Interviewer: The target is a DUF2312 domain-containing protein from Rhodobacterales: MSELSNTQKRELIYVSERIKEIAVEKARLEEIRDTLDAGTKDLTESERRQRIYAVERLRRLDDERVEALALRRSYLDDA

The starting nanobody, numbered sequentially along its chain, is: EVQLVESGGGLVQAGGFLRLSCELRGSKFKHHSMAWFRQAPGKEREFVAGMGSNGRSVEFVKGRFTISRDNAKSTVYLQMSSLKPEDTAIYFCARAILSSYLRGESDYDYWGRGTQVTVSS

The predicted pose of the binder on its target:
Amino acid sequence: MSELSNTQKRELIYVSERIKEIAVEKARLEEIRDTLDAGTKDLTESERRQRIYAVERLRRLDDERVEALALRRSYLDDA
Amino acid sequence: EVQLVESGGGLVQAGGFLRLSCELRGSKFKHHSMAWFRQAPGKEREFVAGMGSNGRSVEFVKGRFTISRDNAKSTVYLQMSSLKPEDTAIYFCARAILSSYLRGESDYDYWGRGTQVTVSS
């Protein structure tokens, strides 16, 4: 079995904490998007920009979550 | 130890092209986000391009610079075309643990020494 270096141990902790942070941030952005989508009126310009930001940020968080899970699995397999 | 080694810089005439290379040693390259930054004399270091482990990229030099990666060689590339004198700078390779779209310097924890690119008119 291989052992993790000190750098790798710190990175494992980092990615594990980042996964938790991503979940919290996604929940907040999903609520923003869902609230704006539930309205019956056309969005203002400000609201439209806010929705675009939320959707794009959600996509980036999903990408980061996939990266984080893959890296964590790789470190756990090495340990 | 984690180390980044850039190569491929040099002197080129305006309109020319260069390809920069950066090898990541001592780390799980395929899982990390890689980026190129540049710093011209007297200016702050600025983001040029980045690519995540999933292959998604962001390039700030519109239409002229392309980032790519080769996981088998643990290497990220910056293909530079239609070079202009304003592109003259030291180009640095950087690694972030996660996130392919980060453009702030503080998101990158390992940096190469840099490779000089000089574009003459």

Designer: All structures and outcomes here come from computation rather than measurement.

Interviewer: Is Y101F/D109S predicted to raise, lower or preserve binding?

Designer: Preserve it, so the starting design remains the incumbent. In the binder's CDR3, Tyr101 hydrogen-bonds to target Arg59 and Asp63 and rests against Arg60 and Asp63. Phenylalanine lacks the hydroxyl and keeps no steady contact. Ser109 removes a negative charge near target Glu11. The effects may cancel, or neither may matter much.

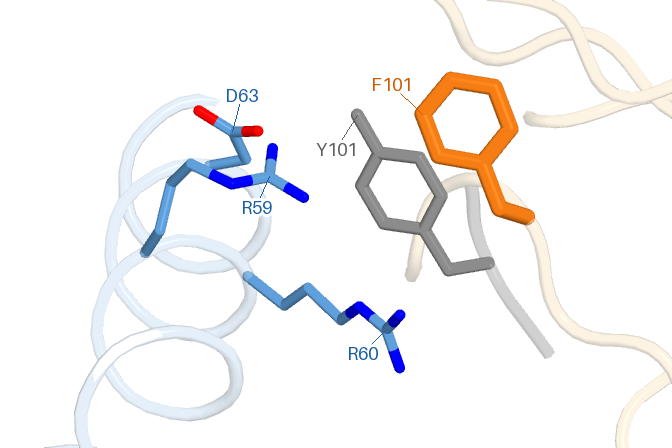
Y101F beside target Arg59, Arg60 and Asp63, with the old side chain gray, the new one orange and target residues blue. Throughout, dashed lines are the polar contacts of just the one model drawn; the discussion ignores those that don't recur across predictions.

Interviewer: With S33P, would you expect a stronger or weaker binder?

Designer: Stronger, and it becomes the incumbent. Ser33 in CDR1 only grazes target Glu67, whereas proline packs against it. Binder Tyr110 also gains contact with target Thr7, though binder Lys28 loses target Leu71. The proline ring may both fill space and steady the loop.

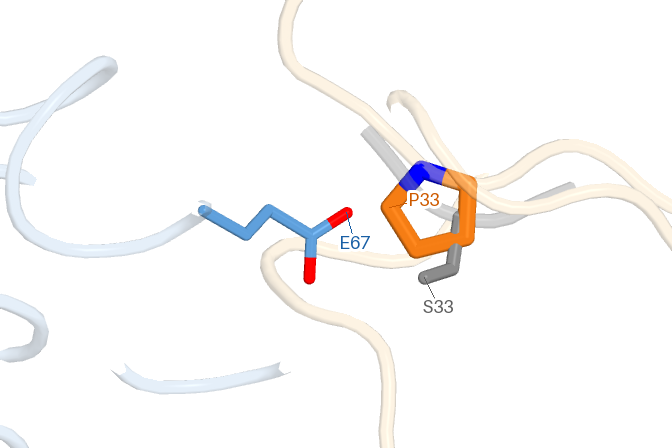
S33P beside target Glu67.

Interviewer: Before I order S53N/S99H, do the predictions say it hurts binding?

Designer: Yes, badly, so the incumbent stays. Ser53 in CDR2 and Ser99 in CDR3 both hydrogen-bond to target Glu67. With asparagine and histidine there, no reliable bound arrangement emerges. Larger side chains may crowd the glutamate, but this pair cannot show which is responsible.

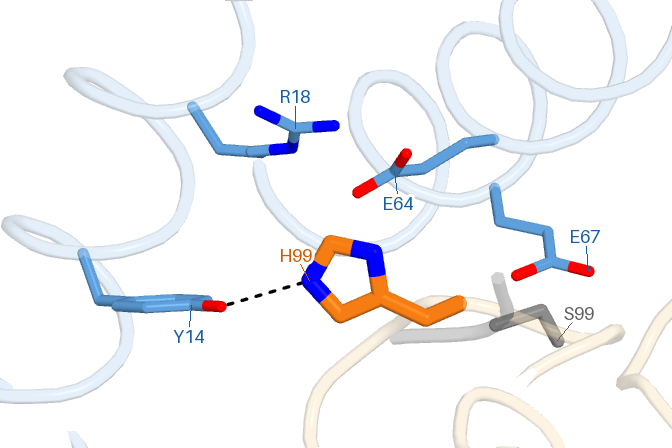
S99H among target Tyr14, Arg18, Glu64 and Glu67.

Interviewer: What does K28G/L98W do to predicted binding?

Designer: It lowers it sharply, and the complex cannot be modelled with confidence. Binder Lys28 in CDR1 touches target Ser74 and Tyr75 and forms a salt bridge with Asp78. Binder Leu98 in CDR3 nestles among target Tyr14, Val15, Arg18, Glu64, Glu67 and Ala68. Glycine removes the first side chain, while tryptophan may overfill the space around the second. Neither is kept.

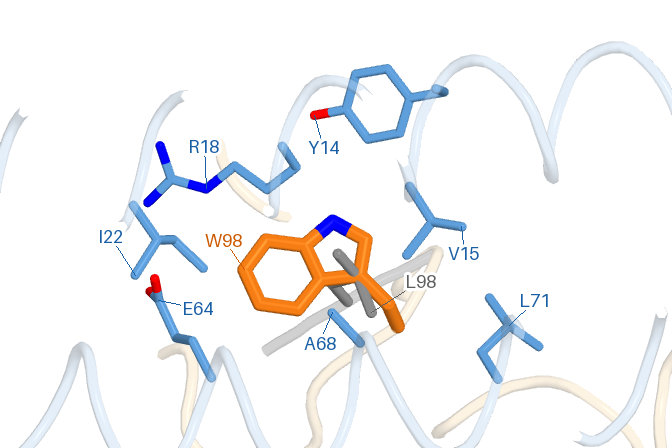
L98W among target Tyr14, Val15, Arg18, Ile22, Glu64, Ala68 and Leu71.

Interviewer: Would H31G/N54T make a stronger or weaker binder in the model?

Designer: Much weaker, with no dependable placement on the target, so it is dropped. His31 in CDR1 lies against target Ala70, Leu71 and Ser74, while Asn54 in CDR2 just brushes target Asp63. Losing the histidine ring seems the likelier cause, although the threonine could contribute.

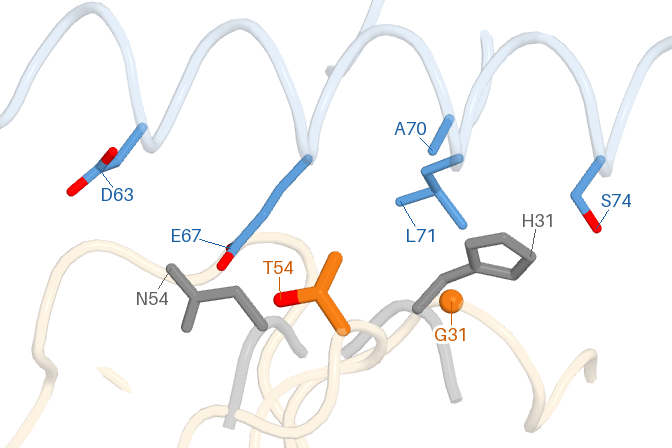
H31G/N54T near target Asp63, Glu67, Ala70, Leu71 and Ser74.

Interviewer: Is S53N on its own expected to hurt?

Designer: Yes, severely, and the incumbent holds. Binder Ser53 bonds to target Glu67 through both backbone and side chain. Asparagine still touches the glutamate but loses both hydrogen bonds, and binder Pro33 loses its contact there too. The site seems to need serine's short reach. This replacement alone could account for the large setback with S53N/S99H.

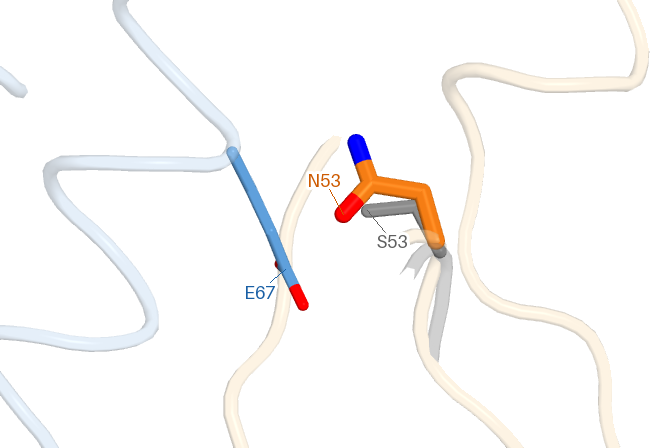
S53N beside target Glu67.

Interviewer: Does D109G raise, lower or preserve the modelled binding?

Designer: It preserves it, and the incumbent is unchanged. Binder Asp109 sits near target Glu11, and glycine removes that like-charge pairing without adding a steady contact. As with the earlier variant carrying serine here, there is no clear gain, which suggests the repulsion costs little.

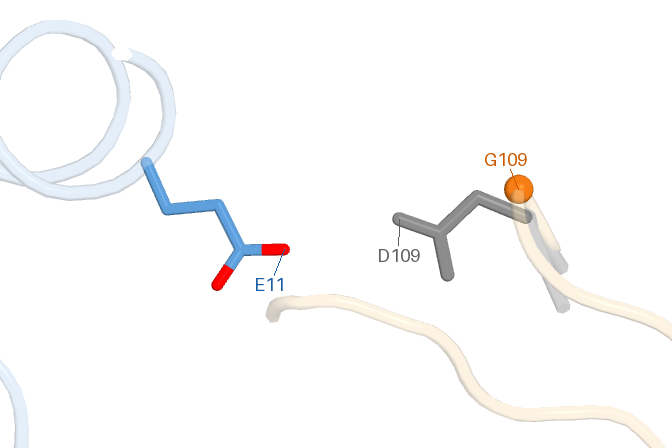
D109G near target Glu11.

Interviewer: If K28N were made, would you predict stronger or weaker binding?

Designer: Weaker, so the binder keeps Lys28. Asparagine retains the hydrogen bond to target Ser74 but gives up the packing on Ser74 and Tyr75 and the salt bridge to Asp78. Lysine's long chain and positive tip apparently supply what a short, neutral amide cannot.

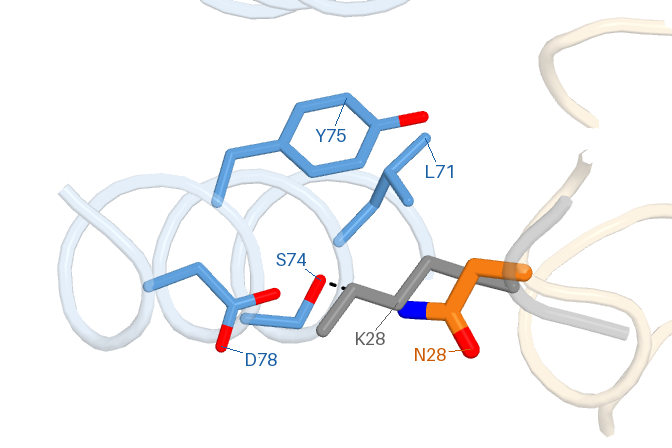
K28N near target Leu71, Ser74, Tyr75 and Asp78.

Interviewer: Before I97M goes on the order sheet, is it predicted to hurt?

Designer: Yes, binding suffers, and Ile97 stays in CDR3. Both residues pack against target Glu11 and Tyr14, but their neighbours shift. Binder Leu98 loses target Tyr14 and binder Tyr110 loses target Thr7, while binder Lys28 regains target Leu71. Isoleucine's compact, branched shape may position the loop better than flexible methionine.

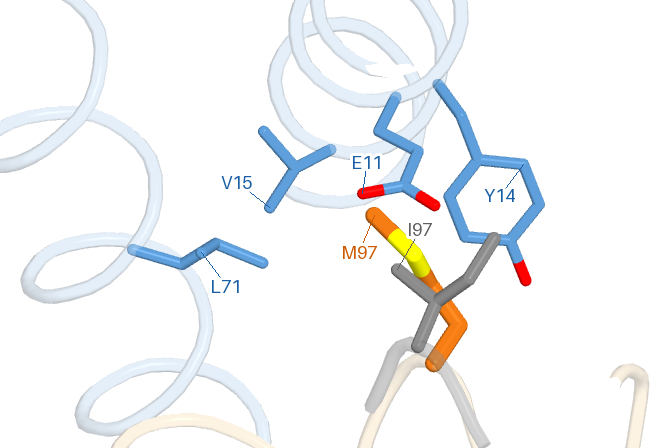
I97M near target Glu11, Tyr14, Val15 and Leu71.

Interviewer: Which way does R56D/Y101R move predicted binding?

Designer: Down, so it is set aside. Arg56 in CDR2 forms a salt bridge with target Asp63, despite lying near target Arg59, and binder Tyr101 now rests on target Arg60. Neither new residue holds a steady contact. Reversing a charge on this mixed patch may just trade one repulsion for another, but the two replacements cannot be separated.

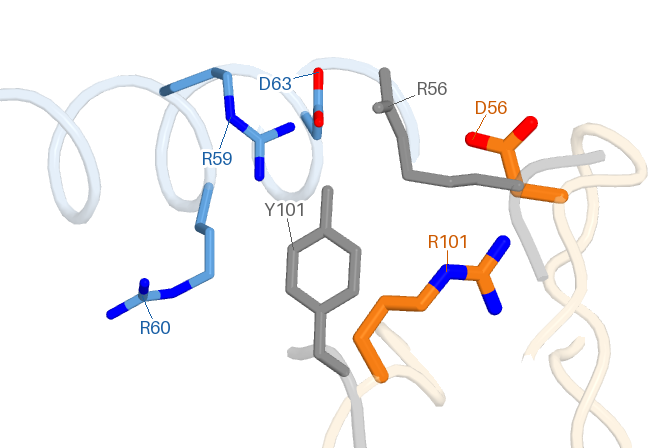
R56D/Y101R near target Arg59, Arg60 and Asp63.

Interviewer: Would you expect H31Y/S100R to bind more strongly or more weakly?

Designer: More strongly, and it is the new incumbent, with Pro33 retained. Binder Tyr31 covers the same target residues as histidine, Ala70, Leu71 and Ser74, with a larger ring. In CDR3, Ser100 has no steady contact, whereas arginine reaches target Arg18 and Glu64. Added packing may outweigh the like charge of Arg18, though either replacement could carry the gain.

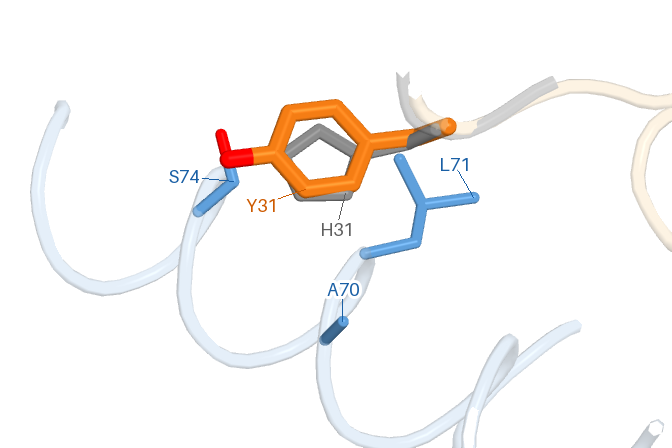
H31Y against target Ala70, Leu71 and Ser74.

Interviewer: Do the predictions say H32W hurts binding?

Designer: Yes, greatly, and it is dropped. His32 in CDR1 packs against target Leu71, and with tryptophan the model finds no convincing way to dock the binder. Although the neighbouring position accepts a larger ring, this one seems to need a closer match to histidine's shape.

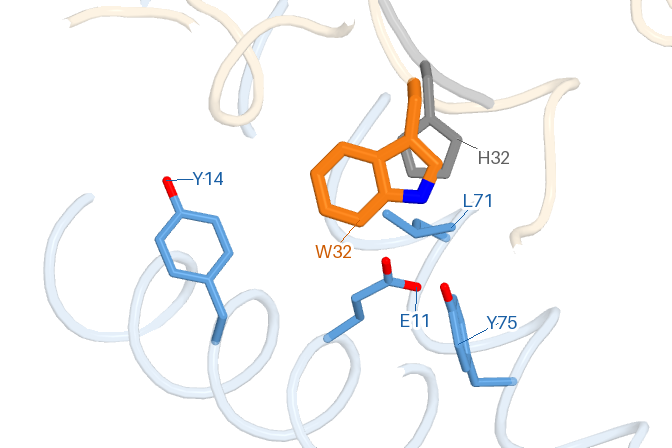
H32W near target Glu11, Tyr14, Leu71 and Tyr75.

Interviewer: Is H32Q/D109E predicted to raise, lower or preserve binding?

Designer: Lower it a great deal, so the incumbent stands. Binder Gln32 leaves target Leu71 to hydrogen-bond with Glu11, and binder Glu109 only skims target Tyr14. Binder Glu1, Arg100 and Tyr110 gain hydrogen bonds to target Thr7, Tyr14 and Glu11, respectively, but binder Lys28 loses Ser74 and Tyr75. The new bonds apparently cannot make up for a displaced CDR1. I suspect position 32, since position 109 tolerates other replacements.

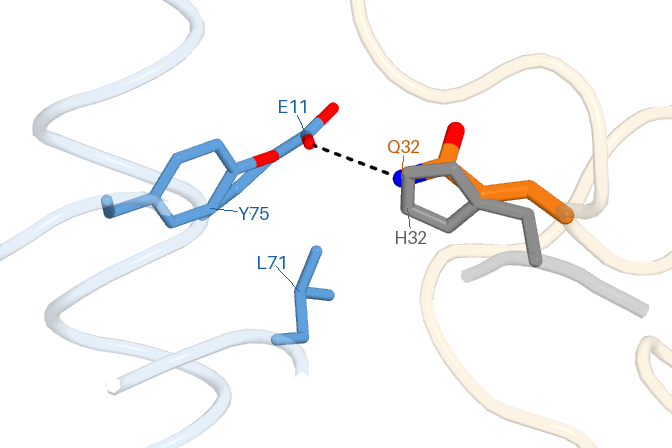
H32Q near target Glu11, Leu71 and Tyr75.

Interviewer: With S53T/I97L, is the modelled binder stronger or weaker?

Designer: Weaker, and neither is kept. Binder Thr53 retains one hydrogen bond to target Glu67 but loses the backbone bond. Binder Leu97 adds target Val15 and Leu71 to its contacts with Glu11 and Tyr14. Meanwhile binder Pro33 loses Glu67 and binder Leu98 loses Tyr14, which binder Arg100 now bonds to. Even these conservative replacements seem to disturb their neighbours, though the blame cannot be divided.

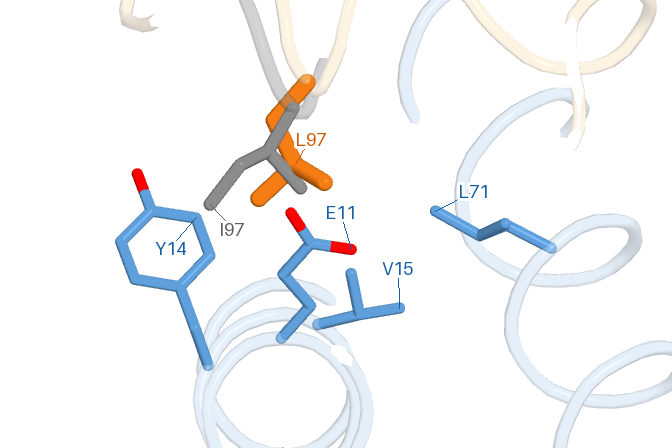
I97L near target Glu11, Tyr14, Val15 and Leu71.

Interviewer: Before I order G52A/Y101N, is it expected to hurt?

Designer: No, it helps, and it becomes the incumbent. Position 52 in CDR2 only grazes target Glu67, as either glycine or alanine. Binder Tyr101 by now just brushes target Arg57, and asparagine makes no steady contact. These contacts don't explain the gain. Alanine might stiffen its loop, but neither replacement is tested alone.

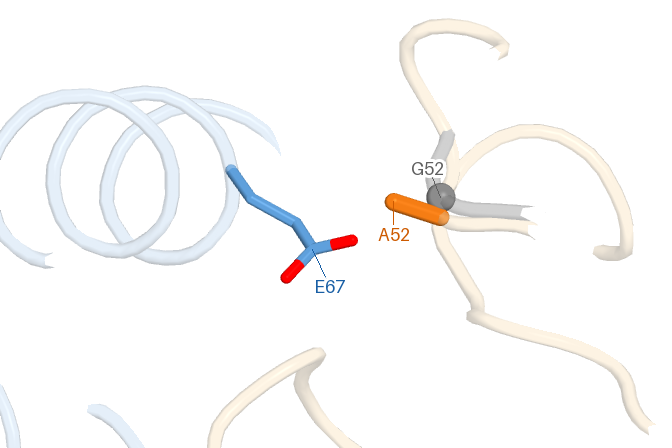
G52A beside target Glu67.

Interviewer: What does L98F do to predicted binding?

Designer: It lowers it steeply, so the binder keeps Leu98. Phenylalanine still touches target Tyr14, Val15, Arg18 and Glu64, but loses Glu67 and Ala68. The broad, flat ring probably cannot settle between the helical segments as leucine does, which also fits the poor showing of the variant with tryptophan here.

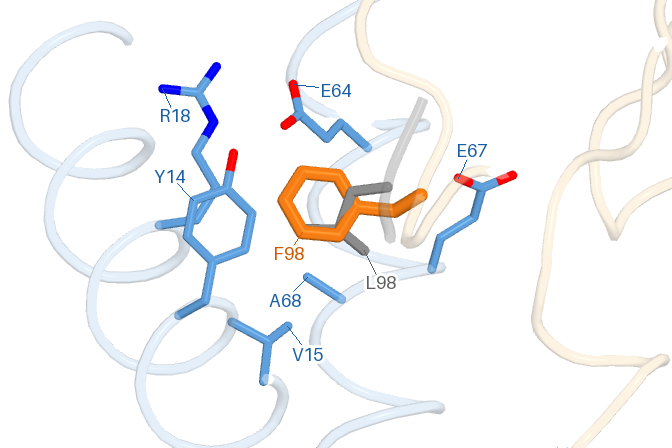
L98F among target Tyr14, Val15, Arg18, Glu64, Glu67 and Ala68.

Interviewer: Would L98G give a stronger or weaker binder in the model?

Designer: Weaker, and it is not kept. Glycine gives up leucine's packing and makes only faint contact with target Tyr14 and Glu67. Binder Lys28 gains a hydrogen bond to the backbone of target Ser74, without rescuing the variant. The drop is smaller than with phenylalanine, so an empty pocket seems less costly than an overfilled one.

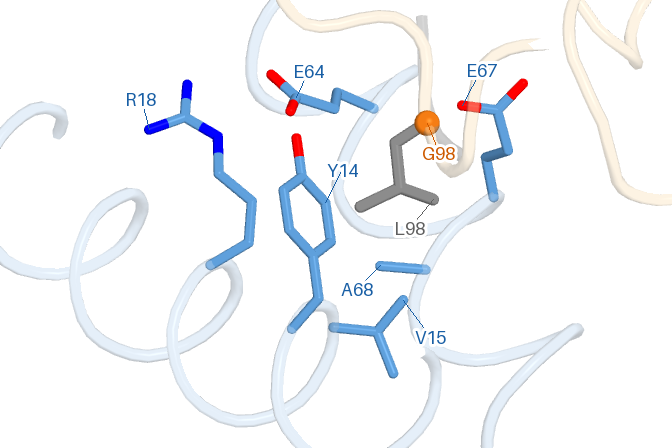
L98G among target Tyr14, Val15, Arg18, Glu64, Glu67 and Ala68.

Interviewer: Is R100G predicted to hurt binding?

Designer: Yes, so arginine stays. In the incumbent, binder Arg100 packs on target Arg18 and forms a salt bridge with Glu21. Glycine loses both and merely skims target Arg57 and Glu64. This suggests the arginine is worth having despite the positive charge beside it, although glycine may also loosen the loop.

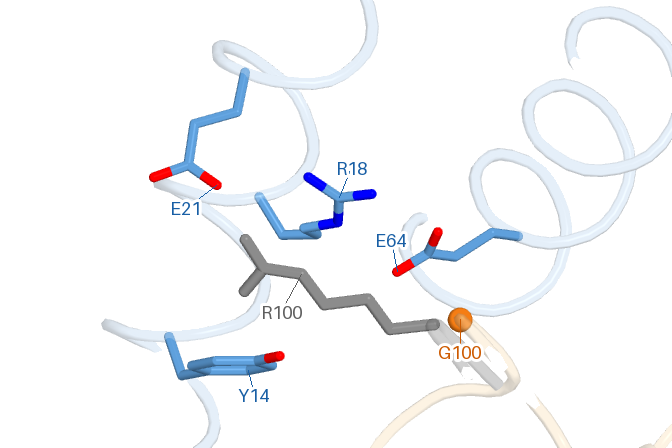
R100G near target Tyr14, Arg18, Glu21 and Glu64.

Interviewer: Does H32N raise, lower or preserve predicted binding?

Designer: It lowers it by a wide margin, and the incumbent stays. Asparagine loses histidine's contact with target Leu71 and finds no steady substitute. Binder Ser53 loses its backbone bond to target Glu67 and binder Leu98 loses target Val15, although binder Arg100 gains a bond to target Tyr14. With all three variants here faring badly, the histidine ring appears to help seat the wider interface.

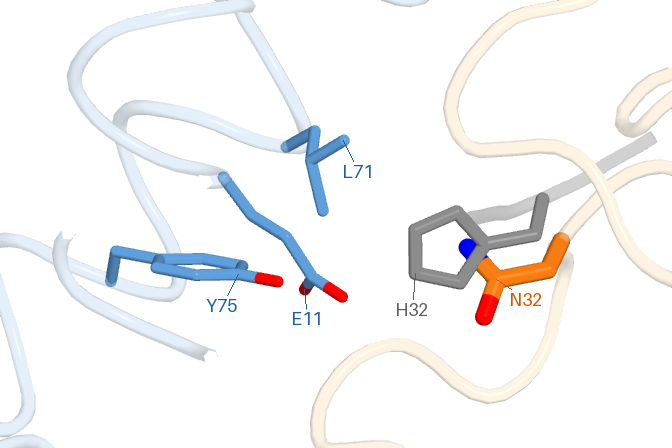
H32N near target Glu11, Leu71 and Tyr75.

Interviewer: Which design comes out best overall?

Designer: The one carrying H31Y/S33P/G52A/S100R/Y101N. Its modelled interface is confident, and it is predicted to bind far better than the start: EVQLVESGGGLVQAGGFLRLSCELRGSKFKYHPMAWFRQAPGKEREFVAGMASNGRSVEFVKGRFTISRDNAKSTVYLQMSSLKPEDTAIYFCARAILSRNLRGESDYDYWGRGTQVTVSS

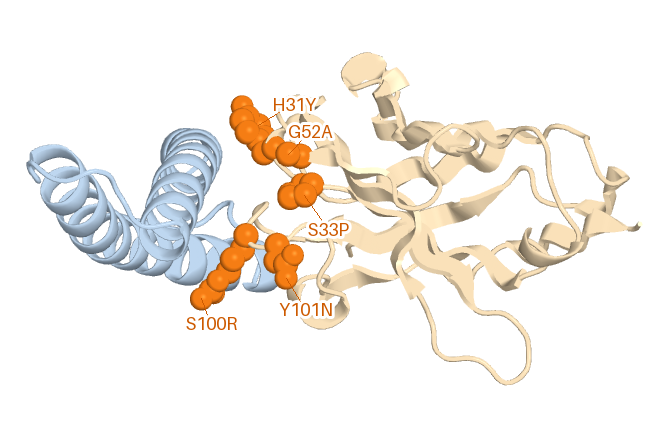
The final complex, with the target pale blue, the binder pale orange and side chains that differ from the start as orange spheres.

Interviewer: What does this target want from a binder?

Designer: The predictions favor a close fit against its helices. In CDR3, that means leucine at 98 in the pocket around target Tyr14, Val15 and Ala68, with branched isoleucine at 97 against Glu11 and Tyr14. In CDR1, they favor histidine at 32 on target Leu71 and a ring such as tyrosine at 31 over Ala70, Leu71 and Ser74.

Target Glu67 is best served by hydrogen bonds from small serines at binder positions 53 and 99, with proline at 33 packed alongside. Long, positive side chains suit the acidic residues around the site: binder Lys28 pairs with Asp78, Arg100 with Glu21, and Arg95, which is never varied, with Glu11.

The predictions argue against aromatic bulk or glycine at 98, replacing His32, enlarging Ser53, and shortening Lys28 or Arg100. Positions 101 and 109 appear more forgiving, and extra contacts offer little when they come at the expense of the central ones.